# Designing a minibinder for a Serratia fonticola fimbrial protein

A valine sits on a strand of the fimbrial protein from *Serratia fonticola*, offering a binder a nonpolar spot among charged side chains. Neighbouring loops add a proline and several alanines to the site.

The target sequence: MKNVFALSFAALSFLAANNALAADGTINFTGEVIDSACTVTTSNVSVDFGTVAASAFKSAGDTVSPKEFQISLTGCPAAVTASGATVRFDATPDATNPNLFSIGASSTAAGVGITVLDAKAAVVTPNSDSSIYTLAETGTNVLDFVAKLQSTSSTVTAGTISTTANFTVVYQ

The starting design, a helical minibinder of 68 residues: SEEAEELEKEIKALVEELEERGDKLMGRFFARRIVIMEENDEDTEEDLQALLDAVKAEVAELDAAESN

Co-folded model of the target and the binder:
């Protein structure tokens, strides 16, 4: 009778030892931190629309004075060249046409905003991404844009235009 | 494709018209878009149609300016 009780306790001890696992499952966290930035070589871009007659605007939505400008990037790592980049302009939209950039409170002209076209000739709305630009690892990547003055009224008030916008290169 | 080639031909004709009518900056801008699209193998029918629409809009602006 003593030997039967001893074997029963030994068996229970072995079963308890087999339940000593510390976890019920595994969560795998993966990801990558990349050197995702090209060097922006044109951090200050100037666009001068010159002198434009108010009479050049006949109807709301007329555009005049197209001016090219460029954002240049160098040293683009392979991680970003496969997907390309967009540009987002951080600016106040025009109060009448939110697809235009406001000329801002420092301007004395009225009834006009700024429209921006990207390299696919698509309108770039303030605070939204442009079309995707293809990037190369070597040389200078030149991101072409056109800015134009666009009326928001059939009557444009003469005055000065002076405003700023910030841009951000957004890697895809 | 044959459709993409016809779109490019139409765009080039309108670009030449823009330049002849004095809109040289926009004409050169549009001409450069075609060249870049071809160099990058990005001259799809969809992208060429969008470019054509943009060139037509520029021509329409010239037409409106001349009518006023």
């Amino acid at each position: 009778m003593k030997n039967v009780f001893a074997l029963s306790f030994a068996a229970l001890s072995f079963l308890a030892a087999n339940n000593a696992l510390a976890a019920d499952g595994t969560i795998n966290f993966t990801g990558e931190v990349i050197d995702s930035a090209c060097t922006v070589t044109t951090s200050n871009v100037s666009v001068d629309f010159g002198t434009v007659a108010a009479s050049a605007f006949k109807s709301a939505g007329d555009t005049v004075s197209p001016k090219e400008f460029q954002i240049s990037l160098t040293g683009c790592p392979a991680a970003v060249t496969a997907s390309g980049a967009t540009v987002r302009f951080d600016a106040t939209p025009d109060a009448t046409n939110p697809n235009l950039f406001s000329i801002g409170a420092s301007s004395t002209a009225a009834g006009v905003g700024i429209t921006v076209l990207d390299a696919k000739a698509a309108v770039v709305t303030p605070n939204s991404d442009s079309s995707i630009y293809t990037l190369a690892e070597t040389g200078t990547n030149v991101l072409d844009f056109v800015a134009k003055l666009q009326s928001t009224s059939s009557t444009v008030t003469a005055g000065t235009i002076s405003t700023t916008a910030n841009f951000t290169v957004v890697y895809q | 494709s044959e459709e993409a080639e016809e779109l490019e031909k139409e765009i080039k004709a309108l670009v030449e018209e823009l330049e002849e009518r004095g809109d040289k900056l926009m004409g050169r801008f549009f001409a450069r878009r075609i060249v870049i699209m071809e160099e990058n193998d990005e001259d799809t029918e969809e992208d060429l149609q969008a470019l054509l629409d943009a060139v037509k809009a520029e021509v329409a602006e010239l037409d409106a300016a001349e009518s006023n």

None of these binders has been made or tested, so every structure and binding effect is a prediction.

At the start, the binder's second helix lays Leu25, Met26, Phe29 and Phe30 across target Pro66, Val146 and Ala121, while its Arg32 and Arg33 form salt bridges with target Glu68 and Asp144. Acidic residues on its third helix pair with target Lys120 and Lys148. Every mutation is in the binder, and each mutant is compared with the baseline, the best design up to that point.

## The second helix and the surrounding polar contacts

What happens with histidine in place of Arg32, tyrosine in place of Ala54, glutamine in place of Glu58 and tyrosine in place of Asn68? Predicted binding is weaker. In the baseline, binder Arg32 and Glu58 form salt bridges with target Glu68 and Lys148, and binder Ala54 grazes target Ala121. Removing both charges may be costly, but the mutant has no reliable bound structure to check.

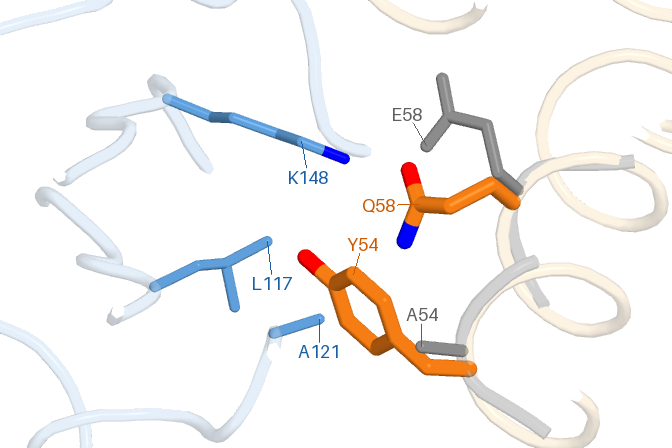
Tyrosine in place of Ala54 and glutamine in place of Glu58 are overlaid on the earlier pose, with old side chains gray, new ones orange, and target Leu117, Ala121 and Lys148 blue. Only one of the repeated predictions is pictured each time, with dashes for its possible hydrogen bonds; a bond that most other predictions lack is treated as absent in the text.

How does the binder fare with methionine in place of Phe29 and lysine in place of Arg32? It is a poorer predicted binder. The original ring rests against target Ala121 and Val146, and the arginine pairs with target Glu68. Although the replacements keep the nonpolar character and the charge, the model cannot place this mutant with confidence, suggesting that shape matters at one or both positions.

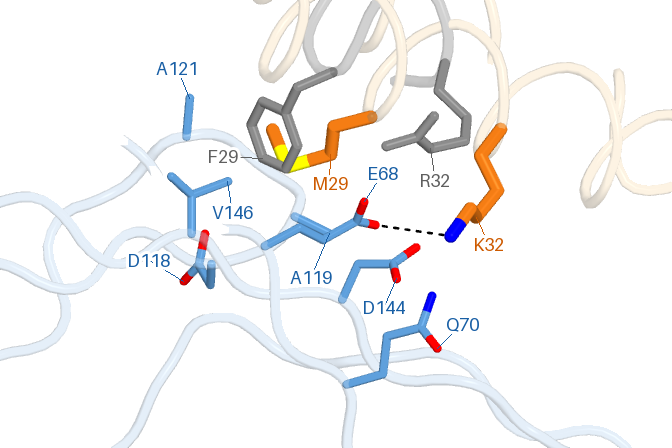
Methionine in place of Phe29 and lysine in place of Arg32, with target Glu68, Ala121 and Val146.

What about serine in place of Phe29, lysine in place of Arg32, serine in place of Asn40 and leucine in place of Asp47? The predicted effect is negative, and no dependable pose emerges. The mutant gives up the ring that covers target Val146 and the acid that pairs with target Lys120. Either loss could matter, whereas binder Asn40 only brushes target Thr134.

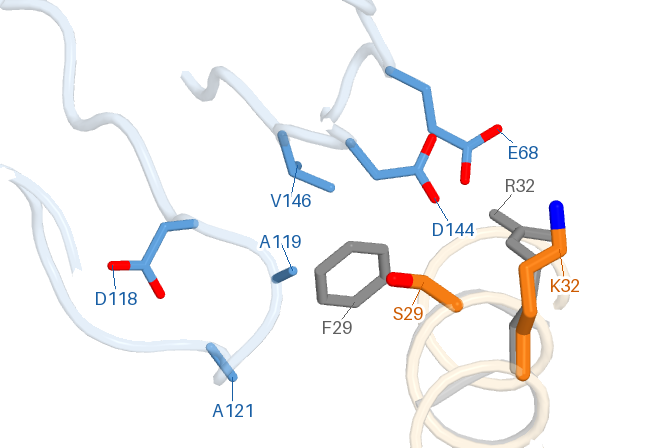
Serine in place of Phe29 and lysine in place of Arg32, overlaid on the earlier pose beside target Glu68, Ala121 and Val146.

What does lysine in place of Arg33 do alone? It is predicted to weaken binding. The arginine lies against target Ala119 and forms a salt bridge with target Asp144. Lysine keeps the charge but leaves the binder's placement uncertain, so positive charge alone does not seem to satisfy this position.

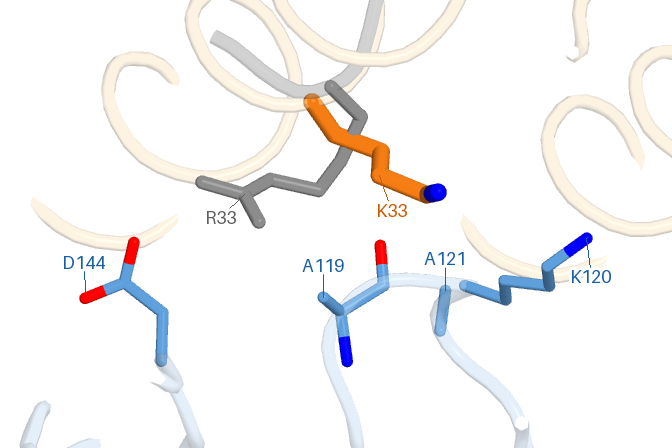
Lysine in place of Arg33, with target Ala119 and Asp144.

What follows from tyrosine in place of Leu25, valine in place of Phe29, histidine in place of Arg32 and glutamine in place of Glu58? The mutant is less likely to bind, by the model. These mutations alter the packing against target Pro66 and Val146 along with the partners of target Glu68 and Lys148. With no trustworthy pose, their effects cannot be separated.

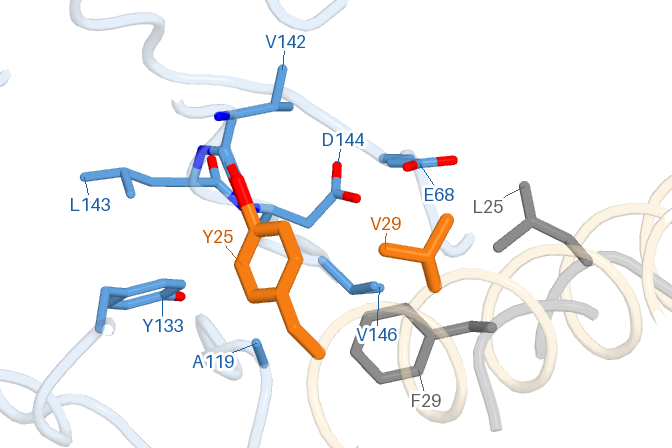
Valine in place of Phe29 and tyrosine in place of Leu25, with target Glu68, Asp144 and Val146.

How does the design respond to alanine in place of both Met26 and Glu42? Predicted binding is weaker, and the pose is unresolved. Binder Met26 reaches across target Pro66, Val146 and Lys148, while Glu42, in a binder loop, hydrogen-bonds to target Thr134. A methyl group offers neither the reach nor the hydrogen bond, which may explain the result.

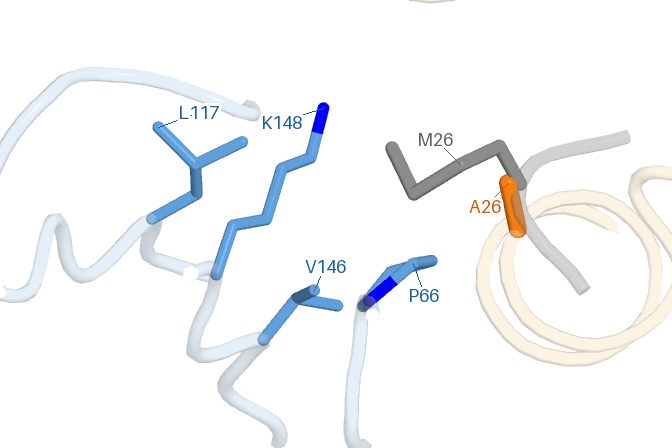
Alanine in place of Met26, with target Pro66, Val146 and Lys148.

What is the effect of threonine in place of Leu25? It is predicted to strengthen binding, and this mutant replaces the starting design as the baseline. Both side chains sit against target Pro66 and Glu68, so the contacts do not explain the gain. Possibly a smaller, partly polar residue is more comfortable beside an acid.

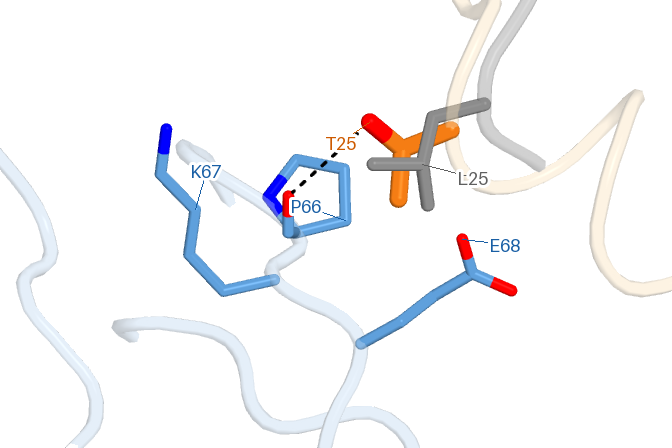
Threonine in place of Leu25, with target Pro66, Lys67 and Glu68.

What happens with asparagine in place of Arg33 and glutamine in place of Glu61? Predicted binding is stronger, and both mutations are kept. Binder Asn33 still meets target Ala119, and binder Gln61 hydrogen-bonds to target Thr63, now through that residue's backbone too. Their predecessors' salt bridges to target Asp144 and Lys148 disappear, as does a backbone hydrogen bond from binder Ala65 to target Lys58.

Meanwhile, binder Phe29 shifts from target Ala119 and Ala121 onto the target's strand residues Glu68, Asp144 and Phe145. That seating may outweigh the lost bonds, though neither mutation can be credited alone.

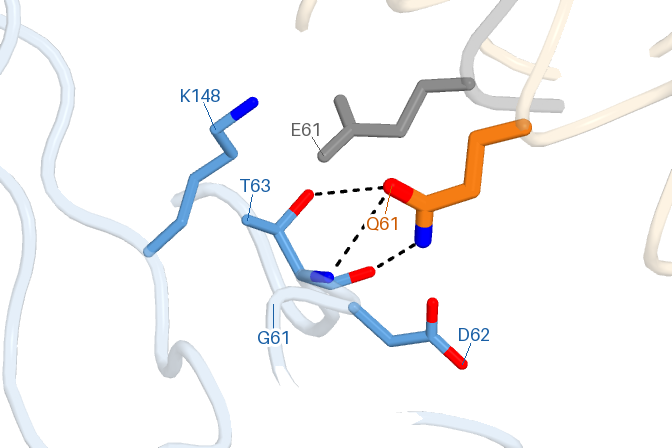
Glutamine in place of Glu61, with target Asp62, Thr63 and Lys148.

## The rim and beyond

What comes of valine in place of Met37 and serine in place of Leu51? The predicted effect is negative. Binder position 37 loses its faint contact with target Lys120, and position 51 no longer reaches target Ala121. Binder Phe29 also trades target Glu68, Asp144 and Phe145 for target Leu117 and Asp118. A new salt bridge between binder Arg28 and target Glu68 apparently fails to compensate.

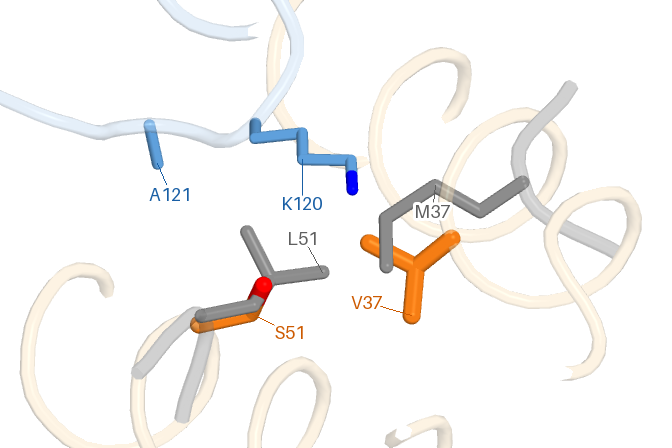
Serine in place of Leu51 and valine in place of Met37, with target Lys120 and Ala121.

How does alanine in place of Glu20 compare? Predicted binding is essentially unchanged, and the baseline keeps its glutamate. This position lies on the binder's first helix, where neither side chain makes lasting contact with the target.

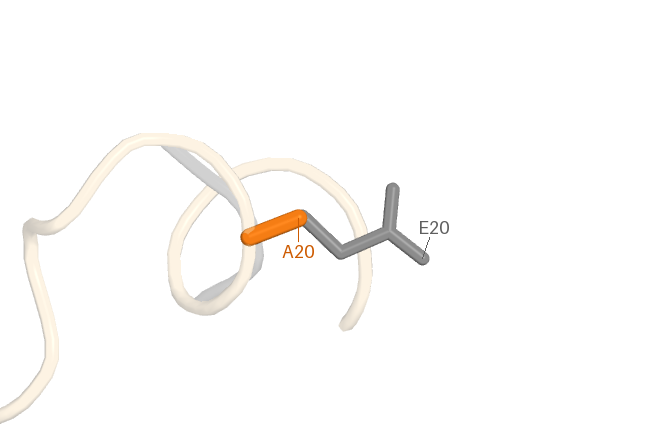
Alanine in place of Glu20, with no target residue near enough to draw.

## The central strand surface

What results from arginine in place of Phe29 and asparagine in place of Gln61? Predicted binding is far weaker, with no credible pose. The baseline's ring lies over target Glu68, Asp144, Phe145 and Val146. Despite those nearby acids, a flexible, charged side chain may be a poor substitute for a flat nonpolar one. The shorter asparagine might also fall short of target Thr63.

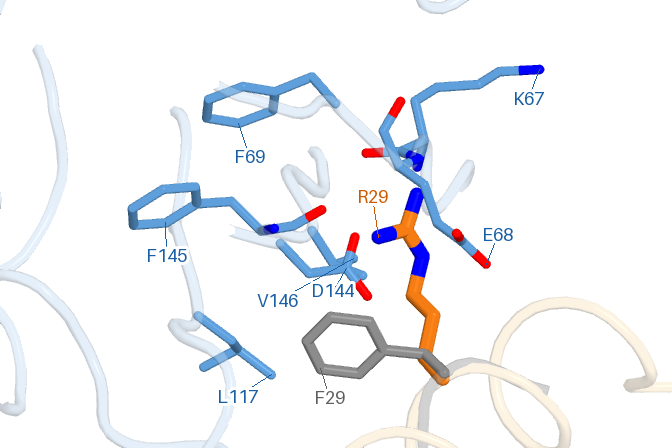
Arginine in place of Phe29, overlaid on the earlier pose beside target Glu68, Asp144, Phe145 and Val146.

What about valine in place of Met26, lysine in place of Arg28, tyrosine in place of Phe29 and valine in place of Asn33? This mutant is a poorer predicted binder. It adopts a different pose, in which binder positions 26, 29 and 33 all lose their hold on the target. The backbone of binder Lys28 hydrogen-bonds to target Asp144, probably a small return for the packing lost around target Val146.

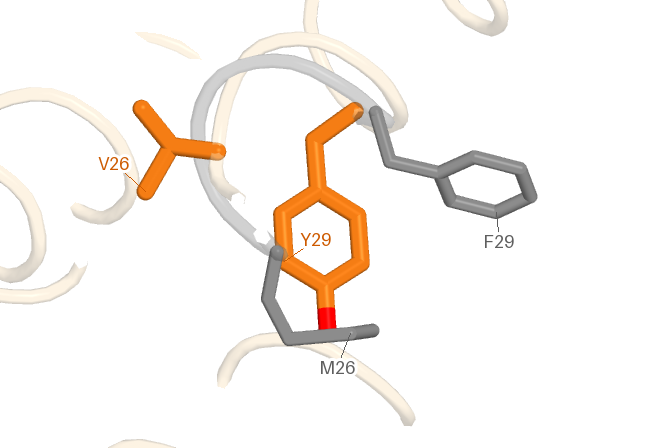
Tyrosine in place of Phe29 and valine in place of Met26, with the old binder overlaid on the new pose and no target residue near enough to draw.

How do aspartate in place of Glu2, tyrosine in place of Phe29, arginine in place of Asn33 and lysine in place of Asp47 act together? They are predicted to weaken binding greatly. No reliable pose is available, but two explanations are plausible. Binder Lys47 puts a like charge where aspartate pairs with target Lys120, and tyrosine adds a hydroxyl to a ring already surrounded by target residues. Binder Glu2 lies off the interface, and Arg33 restores the starting residue.

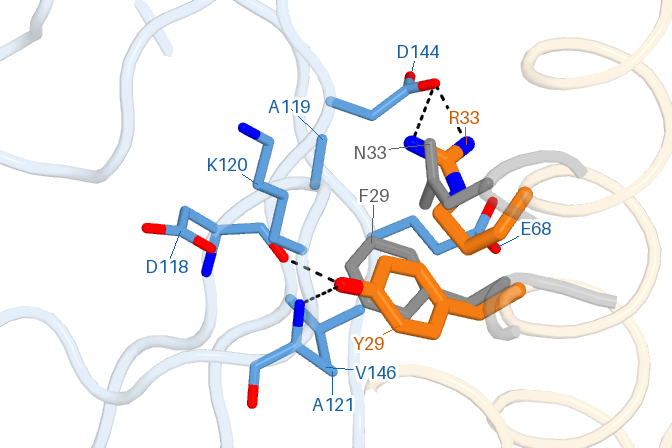
Tyrosine in place of Phe29 and arginine in place of Asn33, with target Glu68, Ala119, Asp144 and Val146.

## The target's alanine-rich loop

What does threonine in place of Ala50 do? The predicted effect is large and positive, so it enters the baseline. The alanine, on the binder's third helix, makes no consistent target contact, whereas threonine reaches target Ala122. Binder Gln61 also gains contact with target Asp62. The slightly larger side chain probably fills a gap beside the loop.

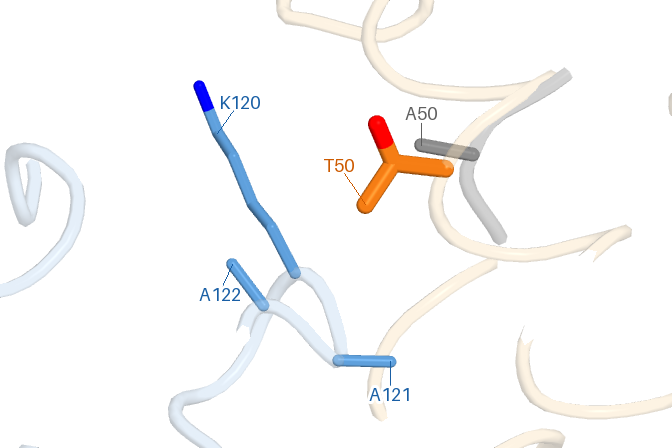
Threonine in place of Ala50, with target Lys120, Ala121 and Ala122.

And methionine in place of Leu51? The mutant is more likely to bind, by the model, and becomes the baseline. Leucine only skims target Lys120 and Ala121, while methionine settles against both. Its longer, unbranched chain seems better able to follow the loop's surface.

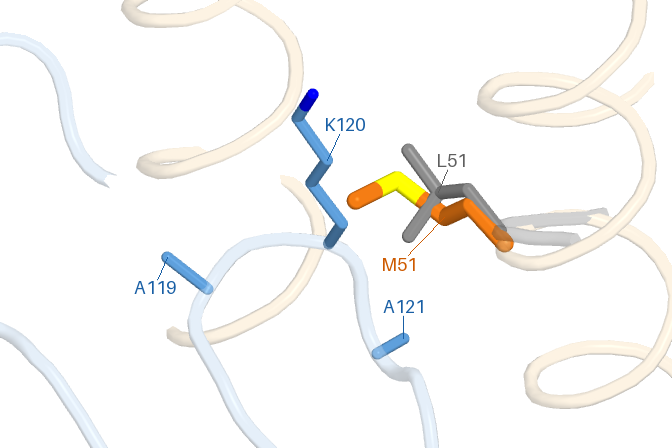
Methionine in place of Leu51, with target Ala119, Lys120 and Ala121.

## The proline and the flanking lysines

What happens with alanine in place of Met26, this time alone? Predicted binding is much weaker. Alanine still touches target Pro66 but loses target Val146 and Lys148, and binder Gln61 loses a hydrogen bond to target Thr63. With the mutation isolated, this is good evidence that the modelled interface depends on methionine's reach.

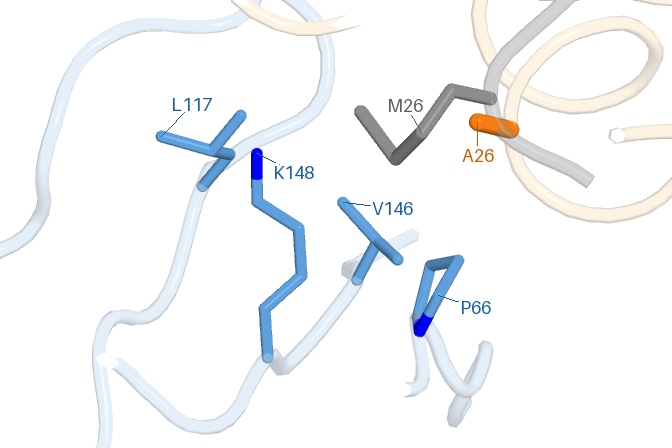
Alanine in place of Met26, beside target Pro66, Leu117, Val146 and Lys148.

How does tryptophan in place of Thr25 fare? It makes a far poorer predicted binder. Threonine rests on target Pro66, yet the much larger indole makes only glancing contact with target Pro66 and Glu68. Taken with threonine's advantage over leucine, this suggests that the position suits a compact side chain.

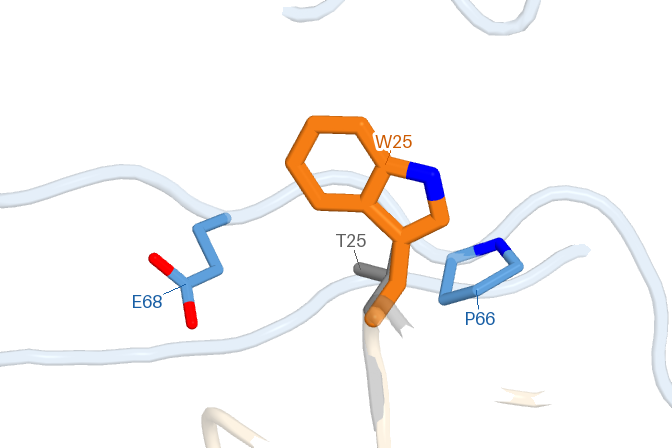
Tryptophan in place of Thr25, with target Pro66 and Glu68.

What follows from lysine in place of Glu8, leucine in place of Ile34, asparagine in place of Asp47 and aspartate in place of Glu58? Predicted binding is stronger, and all four are kept. Binder positions 8 and 34 stay clear of the target, and binder Asp58 preserves the salt bridge to target Lys148.

Binder Asn47 still lies against target Lys120, but that lysine's salt bridge passes to binder Glu42 and its contact with binder Met51 is lost. Binder Thr25 regains contact with target Glu68. The rearranged charge pairing may help, although no single mutation is isolated.

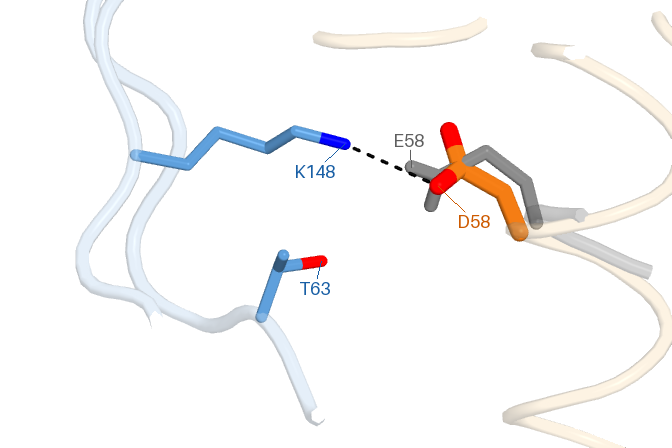
Aspartate in place of Glu58, with target Thr63 and Lys148.

## The whole interface

This last mutant is the best design overall, with a confidently modelled interface and far stronger predicted binding than the start.

Its sequence: SEEAEELKKEIKALVEELEERGDKTMGRFFARNLVIMEENDEDTEENLQTMLDAVKADVAQLDAAESN

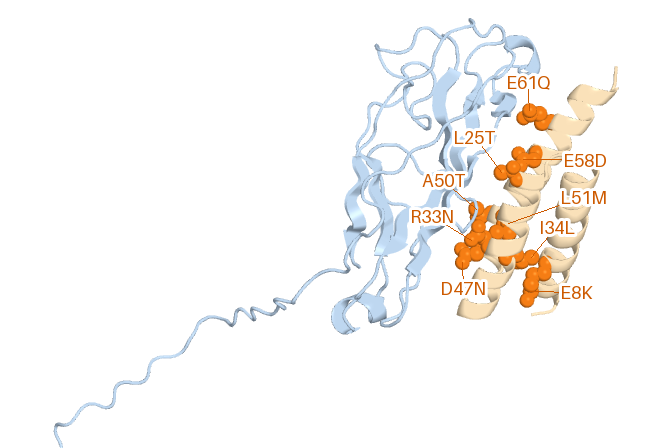
The final complex, with the target pale blue, the binder pale orange and the side chains that differ from the start as orange spheres.

The predictions favor a nonpolar centre on the binder's second helix: a long Met26 spanning target Pro66, Val146 and Lys148, and the ring of Phe29 over target Glu68, Asp144, Phe145 and Val146. Beside these, they favor a compact threonine at binder position 25. Along the target's loop, binder Phe30 and Met51 cover target Ala121, and binder Thr50 supplies enough bulk to reach target Ala122.

Around this centre, the favored design mixes charges with neutral amides. Binder Arg32 pairs with target Glu68 and Asp144, binder Glu42 with target Lys120, and binder Asp58 with target Lys148. Binder Asn33 and Gln61 hydrogen-bond to target Asp144 and Thr63, respectively. Support for these polar choices is less direct, since it comes mostly from combined mutations.

The predictions argue most clearly against trimming binder Met26 to alanine or putting tryptophan at position 25, and they also disfavor lysine at position 33. Every mutant that replaces binder Phe29 is a poorer predicted binder too, although each carries other mutations, so keeping that ring is the safer choice.